# Mutating an antibody Fv against a HicA family toxin

The target is a HicA family addiction module toxin from Bacteria candidate phyla.

Target sequence: MKPINAEKLIKILRKHGFIVSRQKGSHMIWKNLATNTIVPVPLHGKSKPIPIGTLLAIIKQSKISKEEFKP

Starting Fv, numbered sequentially along each chain: VH: EVQLLESGGGVVQPGGSLRLSCAASGFTFDEDTMNWVRQAPGRGLEWVSAIGGVTKRSYYADSVKGRFTISRDNSKNTLYLQMNSLRAEDTAVYYCAKGSLLEYGGIYGNTIGYWGQGTLVTVSS VL: DIVMTQSPLSLPVTPGEPASISCRSSQSLQKSGEYERLDWYLQKPGQSPQLLIYLVSKRASGVPDRFSGSGSGTDFTLKISRVEAEDVGVYYCMQLQQYPFTFGQGTRLEIK

Structure prediction before any mutation:
């Protein structure tokens, strides 16, 4: 799994039907309106790579195929 | 700049079918939910349908379920609405509408930020 | 389905005076600390609708600050602090909290 930046992560979430449902501190809480799946996403600089452990947790929570996150 | 251009409107008899198209430009089409919203002559707005970017999960108003099908071709940046079993009450201007206002770090959602000029569908005998 | 009810349906206003439009939902739009997805749109004569306010109170880009939104739960209000001639048209509230999304009936604002 190669690192991706926050901009790419957000685009993938948008493509898969997630919206921002609320803010919790430094996290935006993304929610899929169709499935009610919840994904907390920390705010990052647009071009900064997301730490790999954080990215893997987001992928798991999102229930989006890991293949969608590959470069 | 975001541009949405509807086409395919016209006059059709009750029970007939019609397919609307919306050509999109000025944004990355597959990232956003797309909508159809209609307005009967002299009446208010009615949300008709939406479709997600890559999952293509679709949603419909109760008034059109089973008769209308929303679809998109992301390779052609085109949104469609297939309308079957048309009724007089489906007479309206149909707007193509883009579903998001996004700034990085801002609040992404389903807000309809951009609208086309509309295409008129008239269902009459 | 969530029914959105606007009042008044017709609103004649003297230029320079304030205006207020009410929107009520048949169900609360509040959900566990989540943003309430209530938008306001303006349709000027002969034009497509345009976004004014989203998430109850946030002004869209380019919208003058004389427009403000407020409310929560089932009761929402759009206010115009001083109506200008360019503000004439039909104002719609819309809930985007759950599918199917629904509009209010519209409020026609006119200069008297």
């Amino acid at each position: 799994m190669k690192p991706i930046n926050a901009e790419k992560l957000i685009k993938i979430l948008r493509k898969h039907g997630f919206i921002v449902s609320r803010q919790k501190g430094s996290h935006m809480i993304w929610k899929n309106l169709a499935t009610n799946t919840i994904v907390p996403v920390p705010l990052h600089g647009k071009s900064k790579p997301i730490p790999i452990g954080t990215l893997l947790a987001i992928i798991k929570q999102s229930k989006i195929s890991k293949e969608e996150f590959k470069p | 700049e975001v541009q949405l251009l509807e086409s395919g409107g016209g006059v059709v008899q009750p029970g007939g079918s019609l397919r609307l198209s919306c050509a999109a430009s000025g944004f990355t089409f597959d990232e956003d939910t797309m909508n159809w919203v209609r307005q009967a002559p002299g009446r208010g707005l009615e949300w008709v349908s939406a479709i997600g970017g890559v999952t293509k999960r679709s949603y419909y108003a109760d008034s059109v379920k089973g008769r209308f099908t929303i679809s998109r071709d992301n390779s052609k940046n085109t949104l469609y609405l297939q309308m079957n079993s048309l009724r007089a009450e489906d007479t309206a201007v149909y707007y193509c509408a883009k579903g998001s206002l996004l700034e990085y770090g801002g609040i992404y959602g389903n807000t309809i930020g951009y609208w086309g000029q509309g295409t008129l569908v008239t269902v009459s005998s | 389905d969530i029914v959105m009810t606007q009042s008044p349906l017709s609103l004649p206003v003297t230029p320079g005076e304030p205006a207020s439009i009410s929107c009520r939902s048949s169900q609360s739009l509040q959900k566990s600390g989540e943003y309430e997805r209530l938008d306001w749109y303006l349709q000027k004569p002969g034009q497509s609708p345009q976004l004014l306010i989203y998430l109850v109170s946030k002004r869209a880009s380019g919208v003058p600050d004389r427009f403000s939104g407020s409310g929560s739960g089932t009761d929402f209000t759009l206010k115009i602090s001083r109506v200008e001639a360019e503000d004439v048209g039909v104002y719609y509230c819309m809930q985007l909290q759950q599918y199917p999304f629904t509009f209010g009936q519209g409020t026609r604002l006119e200069i008297k």

Every structure and effect on binding here comes from computation, not experiment.

## VH D30S + VH Y104S + VL Y35F

Binding-wise, this mutant is predicted to be about unchanged, so the starting design remains the reference. VH S30 gives up a salt bridge to target K15, and VH S104 loses the tyrosine's packing on target A6, I10, G45 and K46. VL F35 preserves the contacts with target V20, S21 and R22. The lost contacts may be dispensable, unless the phenylalanine compensates.

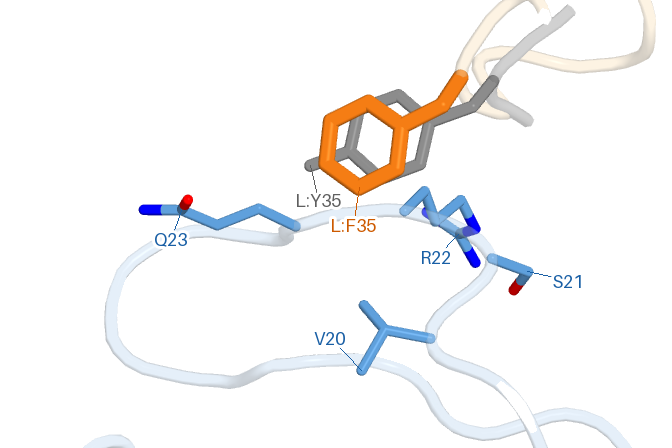
VL Y35F beside target V20–Q23, with the old side chain gray, the new one orange and the target blue. The close-ups each come from a single predicted structure, whose polar contacts are dashed; the discussion ignores those that don't recur across predictions.

## VH D30I + VH Y108W + VL E34S

Versus the reference, this mutant is probably a far weaker binder, with no reliable pose. It removes two salt bridges, VH D30 to target K15 and VL E34 to target K31. It also enlarges VH Y108, which lies against target R14 and W30. Lost charge pairing or crowding could be responsible.

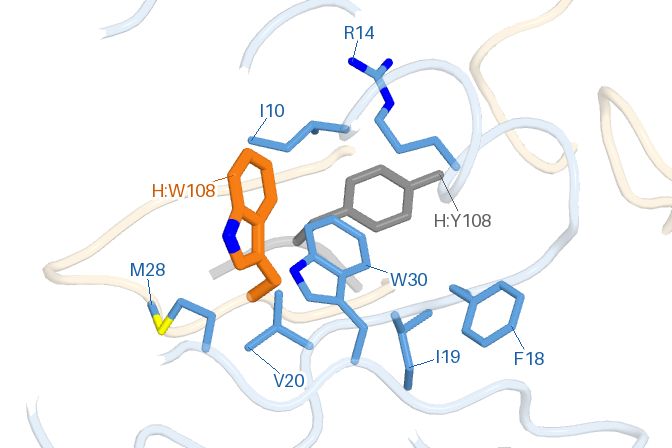
VH Y108W overlaid on the earlier pose, near target R14, V20 and W30.

## VH D32T + VH R57L + VH Y104F

Given these mutations, the Fv is expected to fall far short of the reference in binding, and its placement is uncertain. Threonine cannot reproduce the salt bridge from VH D32 to target R14. That makes it a suspect, but the changes at VH 57, against target A34, and VH 104, against target I10, are not tested separately.

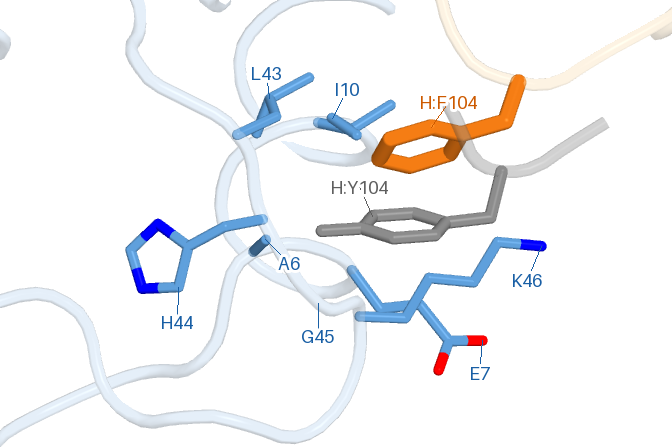
VH Y104F near target A6, I10, G45 and K46.

## VH Y104S + VL Q30S + VL Y35Q

Predicted binding is severely impaired, and no convincing complex emerges. VH Y104S was tolerated in the first mutant, and VL Q30 has no steady target contact. Suspicion therefore falls on VL Y35Q, which replaces a ring covering target V20–R22 with a flexible polar side chain.

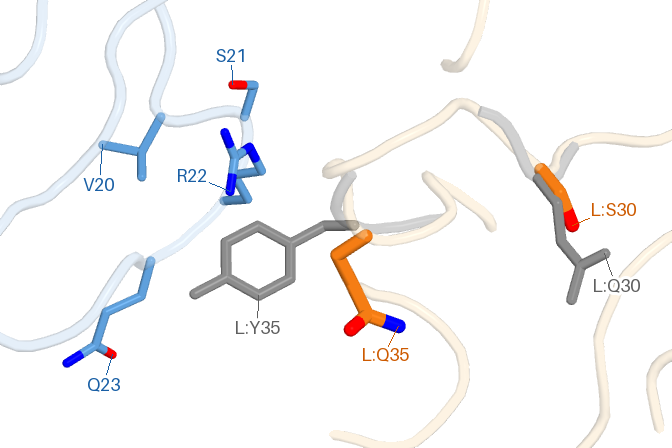
VL Y35Q + Q30S overlaid on the earlier pose, near target V20–Q23.

## VL Y99G

Versus the reference, VL Y99G is probably a much weaker binder, lacking a dependable pose. The CDR-L3 tyrosine rests on target L33. Glycine removes that hydrophobic cover and may also loosen the loop.

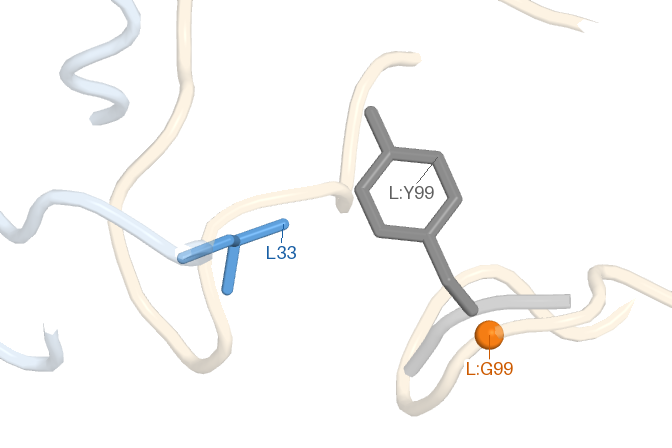
VL Y99G overlaid on the earlier pose, beside target L33.

## VL Y35H

Given VL Y35H, the mutant is expected to bind far less well than the reference, with no settled pose. Histidine could still offer the backbone hydrogen bond to target S21, so its smaller, more polar ring probably suits the V20–R22 surface poorly.

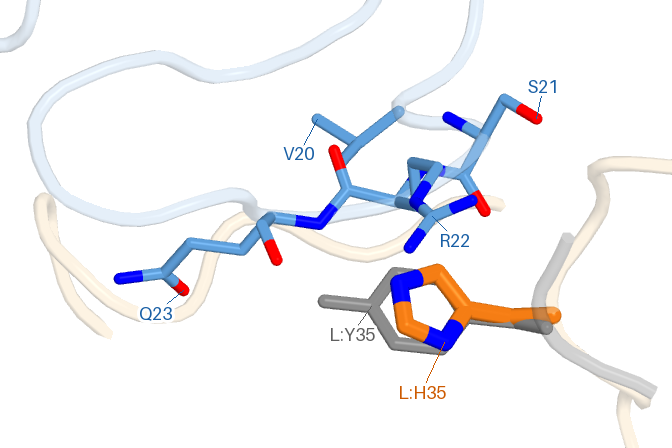
VL Y35H beside target V20–Q23.

## VH T55N

Binding-wise, VH T55N is modelled as roughly unchanged and is not kept. In CDR-H2, threonine's packing on target H16 gives way to a hydrogen bond with that residue's backbone, apparently an even trade.

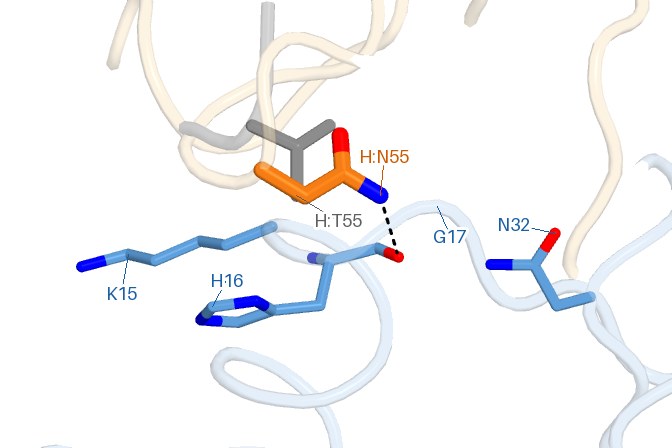
VH T55N near target K15, H16, G17 and N32.

## VH N110S

VH N110S is probably the stronger binder and becomes the reference. The CDR-H3 asparagine only grazes target I19 and L33, whereas serine packs on I19 and hydrogen-bonds to the backbone of V20.

The pose shifts too. VH Y108 and VL R37 lose their hydrogen bonds to target V20, and VH Y108 leaves target R14. In exchange, VH L101 packs on target W30, while VH G106 and Y108 form backbone hydrogen bonds to target Q23. The shorter side chain plausibly lets the loop settle better against this strand.

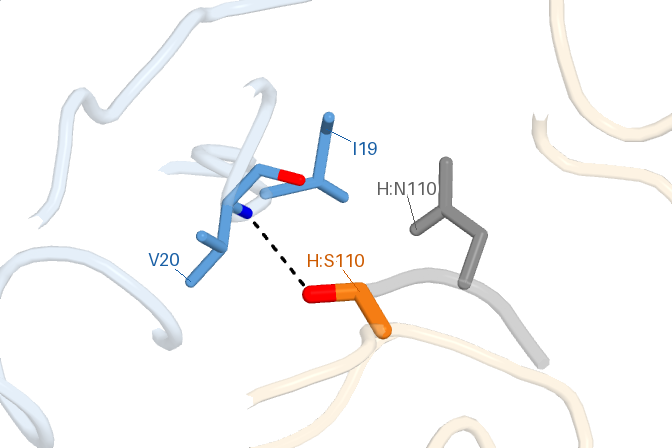
VH N110S beside target I19 and V20, with the old binder overlaid on the new pose.

## VH S110A + VL Y35R + VL Y99F

Given this trio, the mutant is expected to trail the reference badly in binding, without a credible pose. VH A110 has no hydroxyl to offer target V20, and VL R35 brings positive charge near target R22. VL F99 retains a ring for target L33 and looks milder, but the effects cannot be separated.

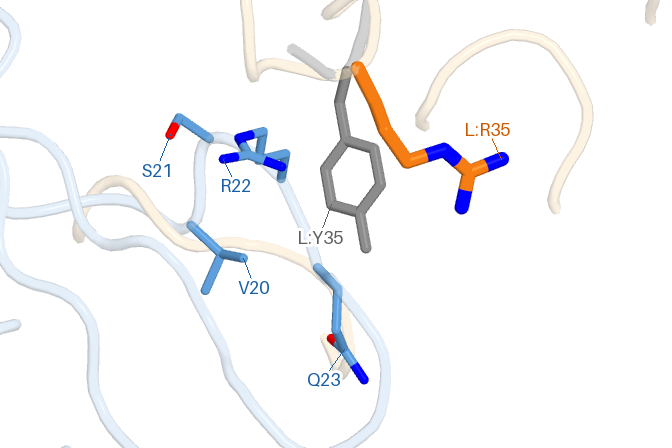
VL Y35R overlaid on the earlier pose, near target V20–Q23.

## VH G53A + VL Y35Q

Computed binding is greatly impaired, and the pose is unresolved. Glutamine again removes the VL 35 ring. VH G53 makes a backbone hydrogen bond with target K15, which an added methyl group might disturb, although the VL mutation could be enough alone.

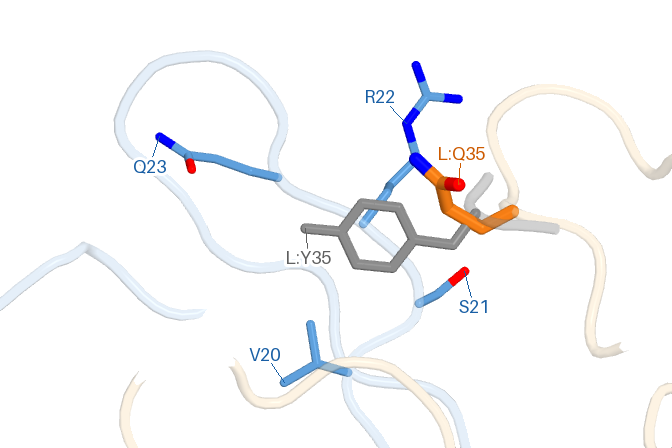
VL Y35Q beside target V20–Q23.

## VH G106V + VH Y108W

Versus the reference, this mutant is probably far weaker at binding, and it finds no reliable placement. Both original residues make backbone hydrogen bonds to target Q23, and VH Y108 also packs on target M28. A branched valine and a larger ring may not fit this CDR-H3 conformation.

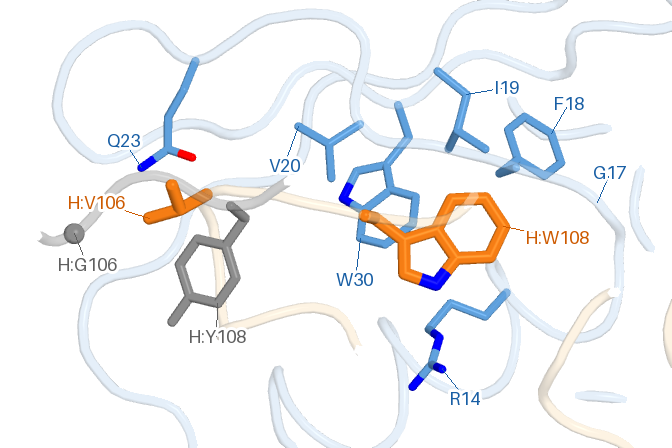
VH Y108W + G106V overlaid on the earlier pose, near target R14, V20, Q23 and W30.

## VH D30W + VH G53Q

Given this pair, the mutant is expected to fall well short of the reference in binding, with its pose in doubt. Both positions contact target K15. Tryptophan removes the salt bridge and glutamine adds bulk nearby, so the combination may crowd the lysine.

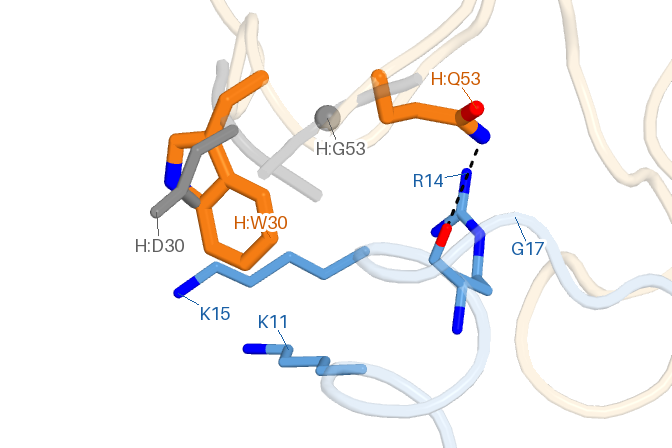
VH G53Q + D30W near target K11, R14, K15 and G17.

## VH V54F

Binding-wise, VH V54F is predicted to be impaired. Phenylalanine keeps valine's backbone hydrogen bond to target K15 and its packing on K15 and H16, and also reaches target E68. The contacts don't explain the decline, though a hydrophobic ring is a poor partner for a carboxylate.

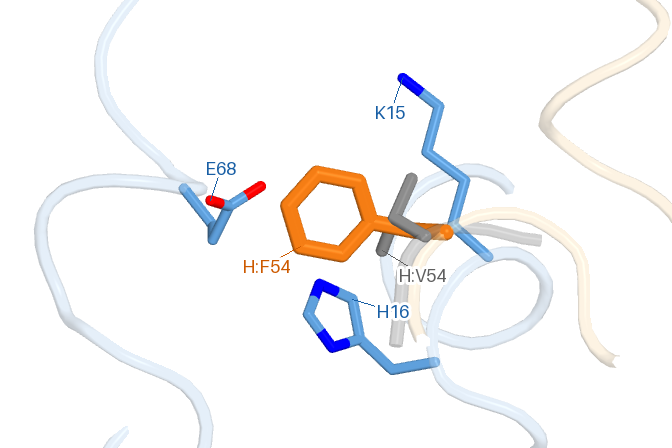
VH V54F near target K15, H16 and E68.

## VH R57Y + VH G99L

This mutant is probably the stronger binder, and both mutations enter the reference. VH R57 packs on target A34, whereas Y57 just brushes target H16. VH L99 lightly touches target I19, where glycine had no steady contact, and VL E34 stops packing on target S21. These contacts hardly explain the gain. Removing positive charge near a basic target, or bracing CDR-H3, might contribute.

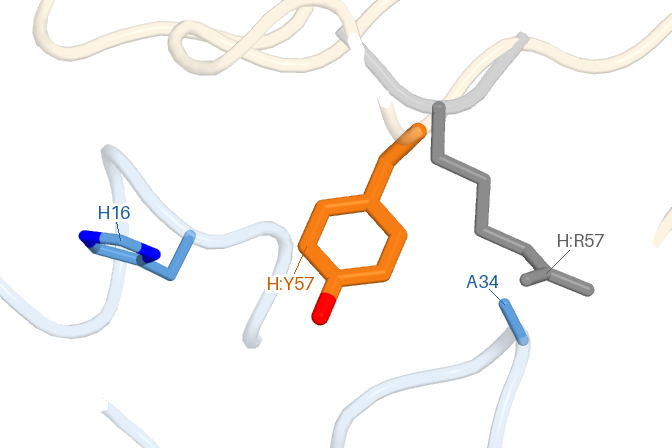
VH R57Y near target H16 and A34.

## VH Y108H + VH S110P + VL Q97Y

Given these mutations, the Fv is expected to bind far less well than the reference. VH H108 loses target Q23 and M28, while VH P110 still packs on target I19 but cannot donate a hydrogen bond to V20. VL 97 skims target L33 either way.

VH G106 also loses its bond to target Q23, and VL Y35 its packing on target V20 and Q23. New packing by VH I107 on target M28 and VL E34 on target S21 apparently cannot compensate.

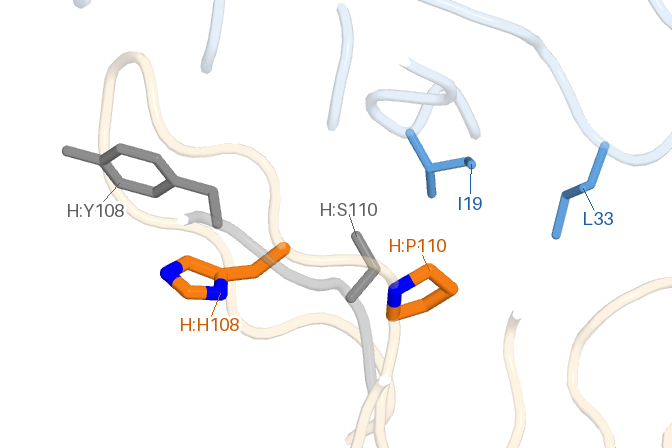
VH Y108H + S110P near target I19 and L33, with the old binder overlaid on the new pose.

## VH G52S + VH G113A + VL Y35F

Predicted binding is improved, and this mutant becomes the reference. VL F35 keeps the packing on target V20–Q23 and the backbone bond to S21, losing only a hydrogen bond to the Q23 backbone. VH S52 adds a glancing contact with target G17, while VH A113 has no steady contact.

Elsewhere, VH Y57 now packs on target A34, and VL E34 regains target S21. Replacing glycines may steady the loops, but no single mutation can be credited.

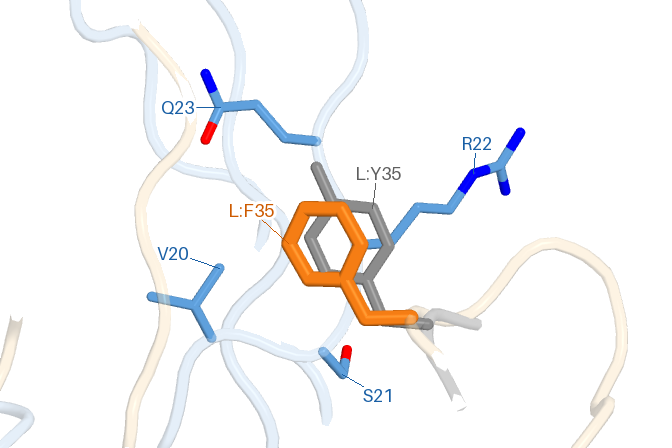
VL Y35F beside target V20–Q23.

## VL S32Y + VL E34N + VL Y99W

Versus the reference, this mutant is probably the weaker binder. VL N34 loses the salt bridge to target K31 and most of its contact with S21, a plausible cause. The larger rings add no new partners: VL Y32 only grazes target R22, and VL W99 still packs on target L33. VL R37 regains its hydrogen bond to target V20.

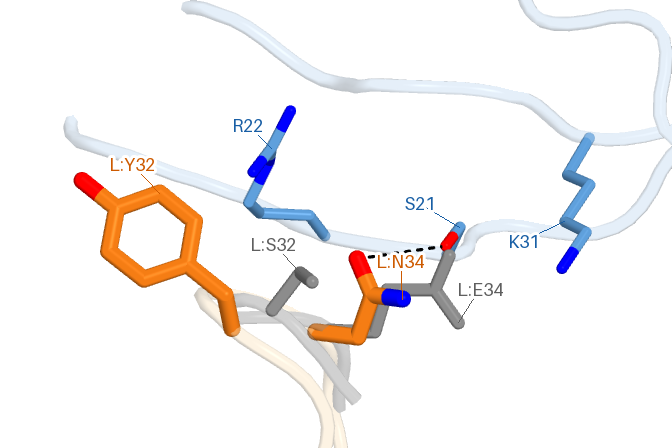
VL E34N + S32Y near target S21, R22 and K31.

## VH G53W + VL Y99M

Given this pair, the mutant is expected to fall short of the reference in binding. VH W53 keeps the backbone bond to target K15 and adds packing there, so a large residue can fit. However, VH D30 loses its salt bridge to that lysine, VH Y57 leaves target A34 and T35, and VL M99 loses target L33. These losses seem to outweigh new contacts from VH E31 to target R14 and VL R37 to target V20.

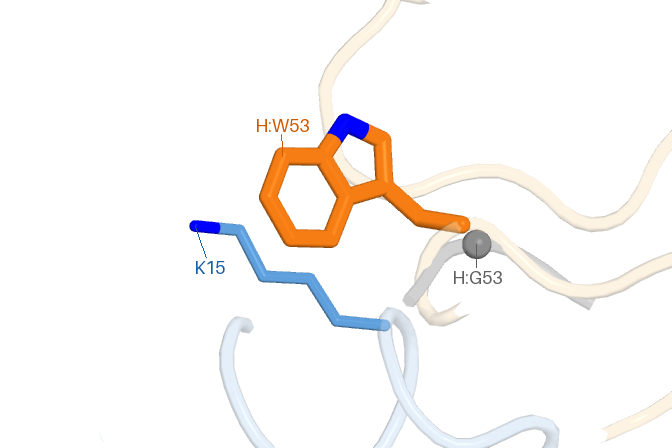
VH G53W beside target K15.

## What this target wants from a binder

The best design carries VH G52S + R57Y + G99L + N110S + G113A and VL Y35F. Its modelled interface is confident, and it is predicted to bind far better than the start.

Final sequence: VH: EVQLLESGGGVVQPGGSLRLSCAASGFTFDEDTMNWVRQAPGRGLEWVSAISGVTKYSYYADSVKGRFTISRDNSKNTLYLQMNSLRAEDTAVYYCAKLSLLEYGGIYGSTIAYWGQGTLVTVSS VL: DIVMTQSPLSLPVTPGEPASISCRSSQSLQKSGEFERLDWYLQKPGQSPQLLIYLVSKRASGVPDRFSGSGSGTDFTLKISRVEAEDVGVYYCMQLQQYPFTFGQGTRLEIK

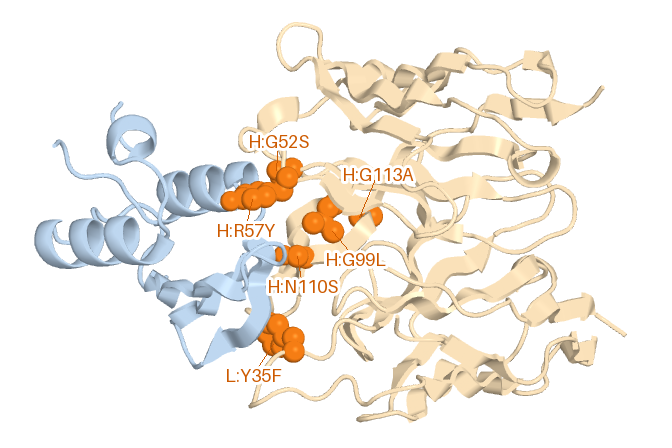
The final complex, with the target pale blue, the binder pale orange and mutated side chains as orange spheres.

Along target I19–Q23, the predictions favor backbone hydrogen bonding and close packing. That means a small hydroxyl-bearing serine at VH 110, glycine at VH 106, tyrosine at VH 108, and phenylalanine or tyrosine at VL 35. VH L101 covers target W30, while VL Y99 and F101 cover target L33.

Around the target's basic residues, they favor keeping the acids: VH D32 for R14, VL E34 for K31 and, less decisively, VH D30 for K15. VH G53 and V54, which bond to the K15 backbone, are best left compact. VH 55 and 104 appear more forgiving.

The clearest things to avoid are histidine at VL 35, glycine at VL 99 and phenylalanine at VH 54, each predicted to weaken binding on its own. Glutamine or arginine at VL 35 and replacements for VH Y108 also look unfavorable, though they appear only in combinations.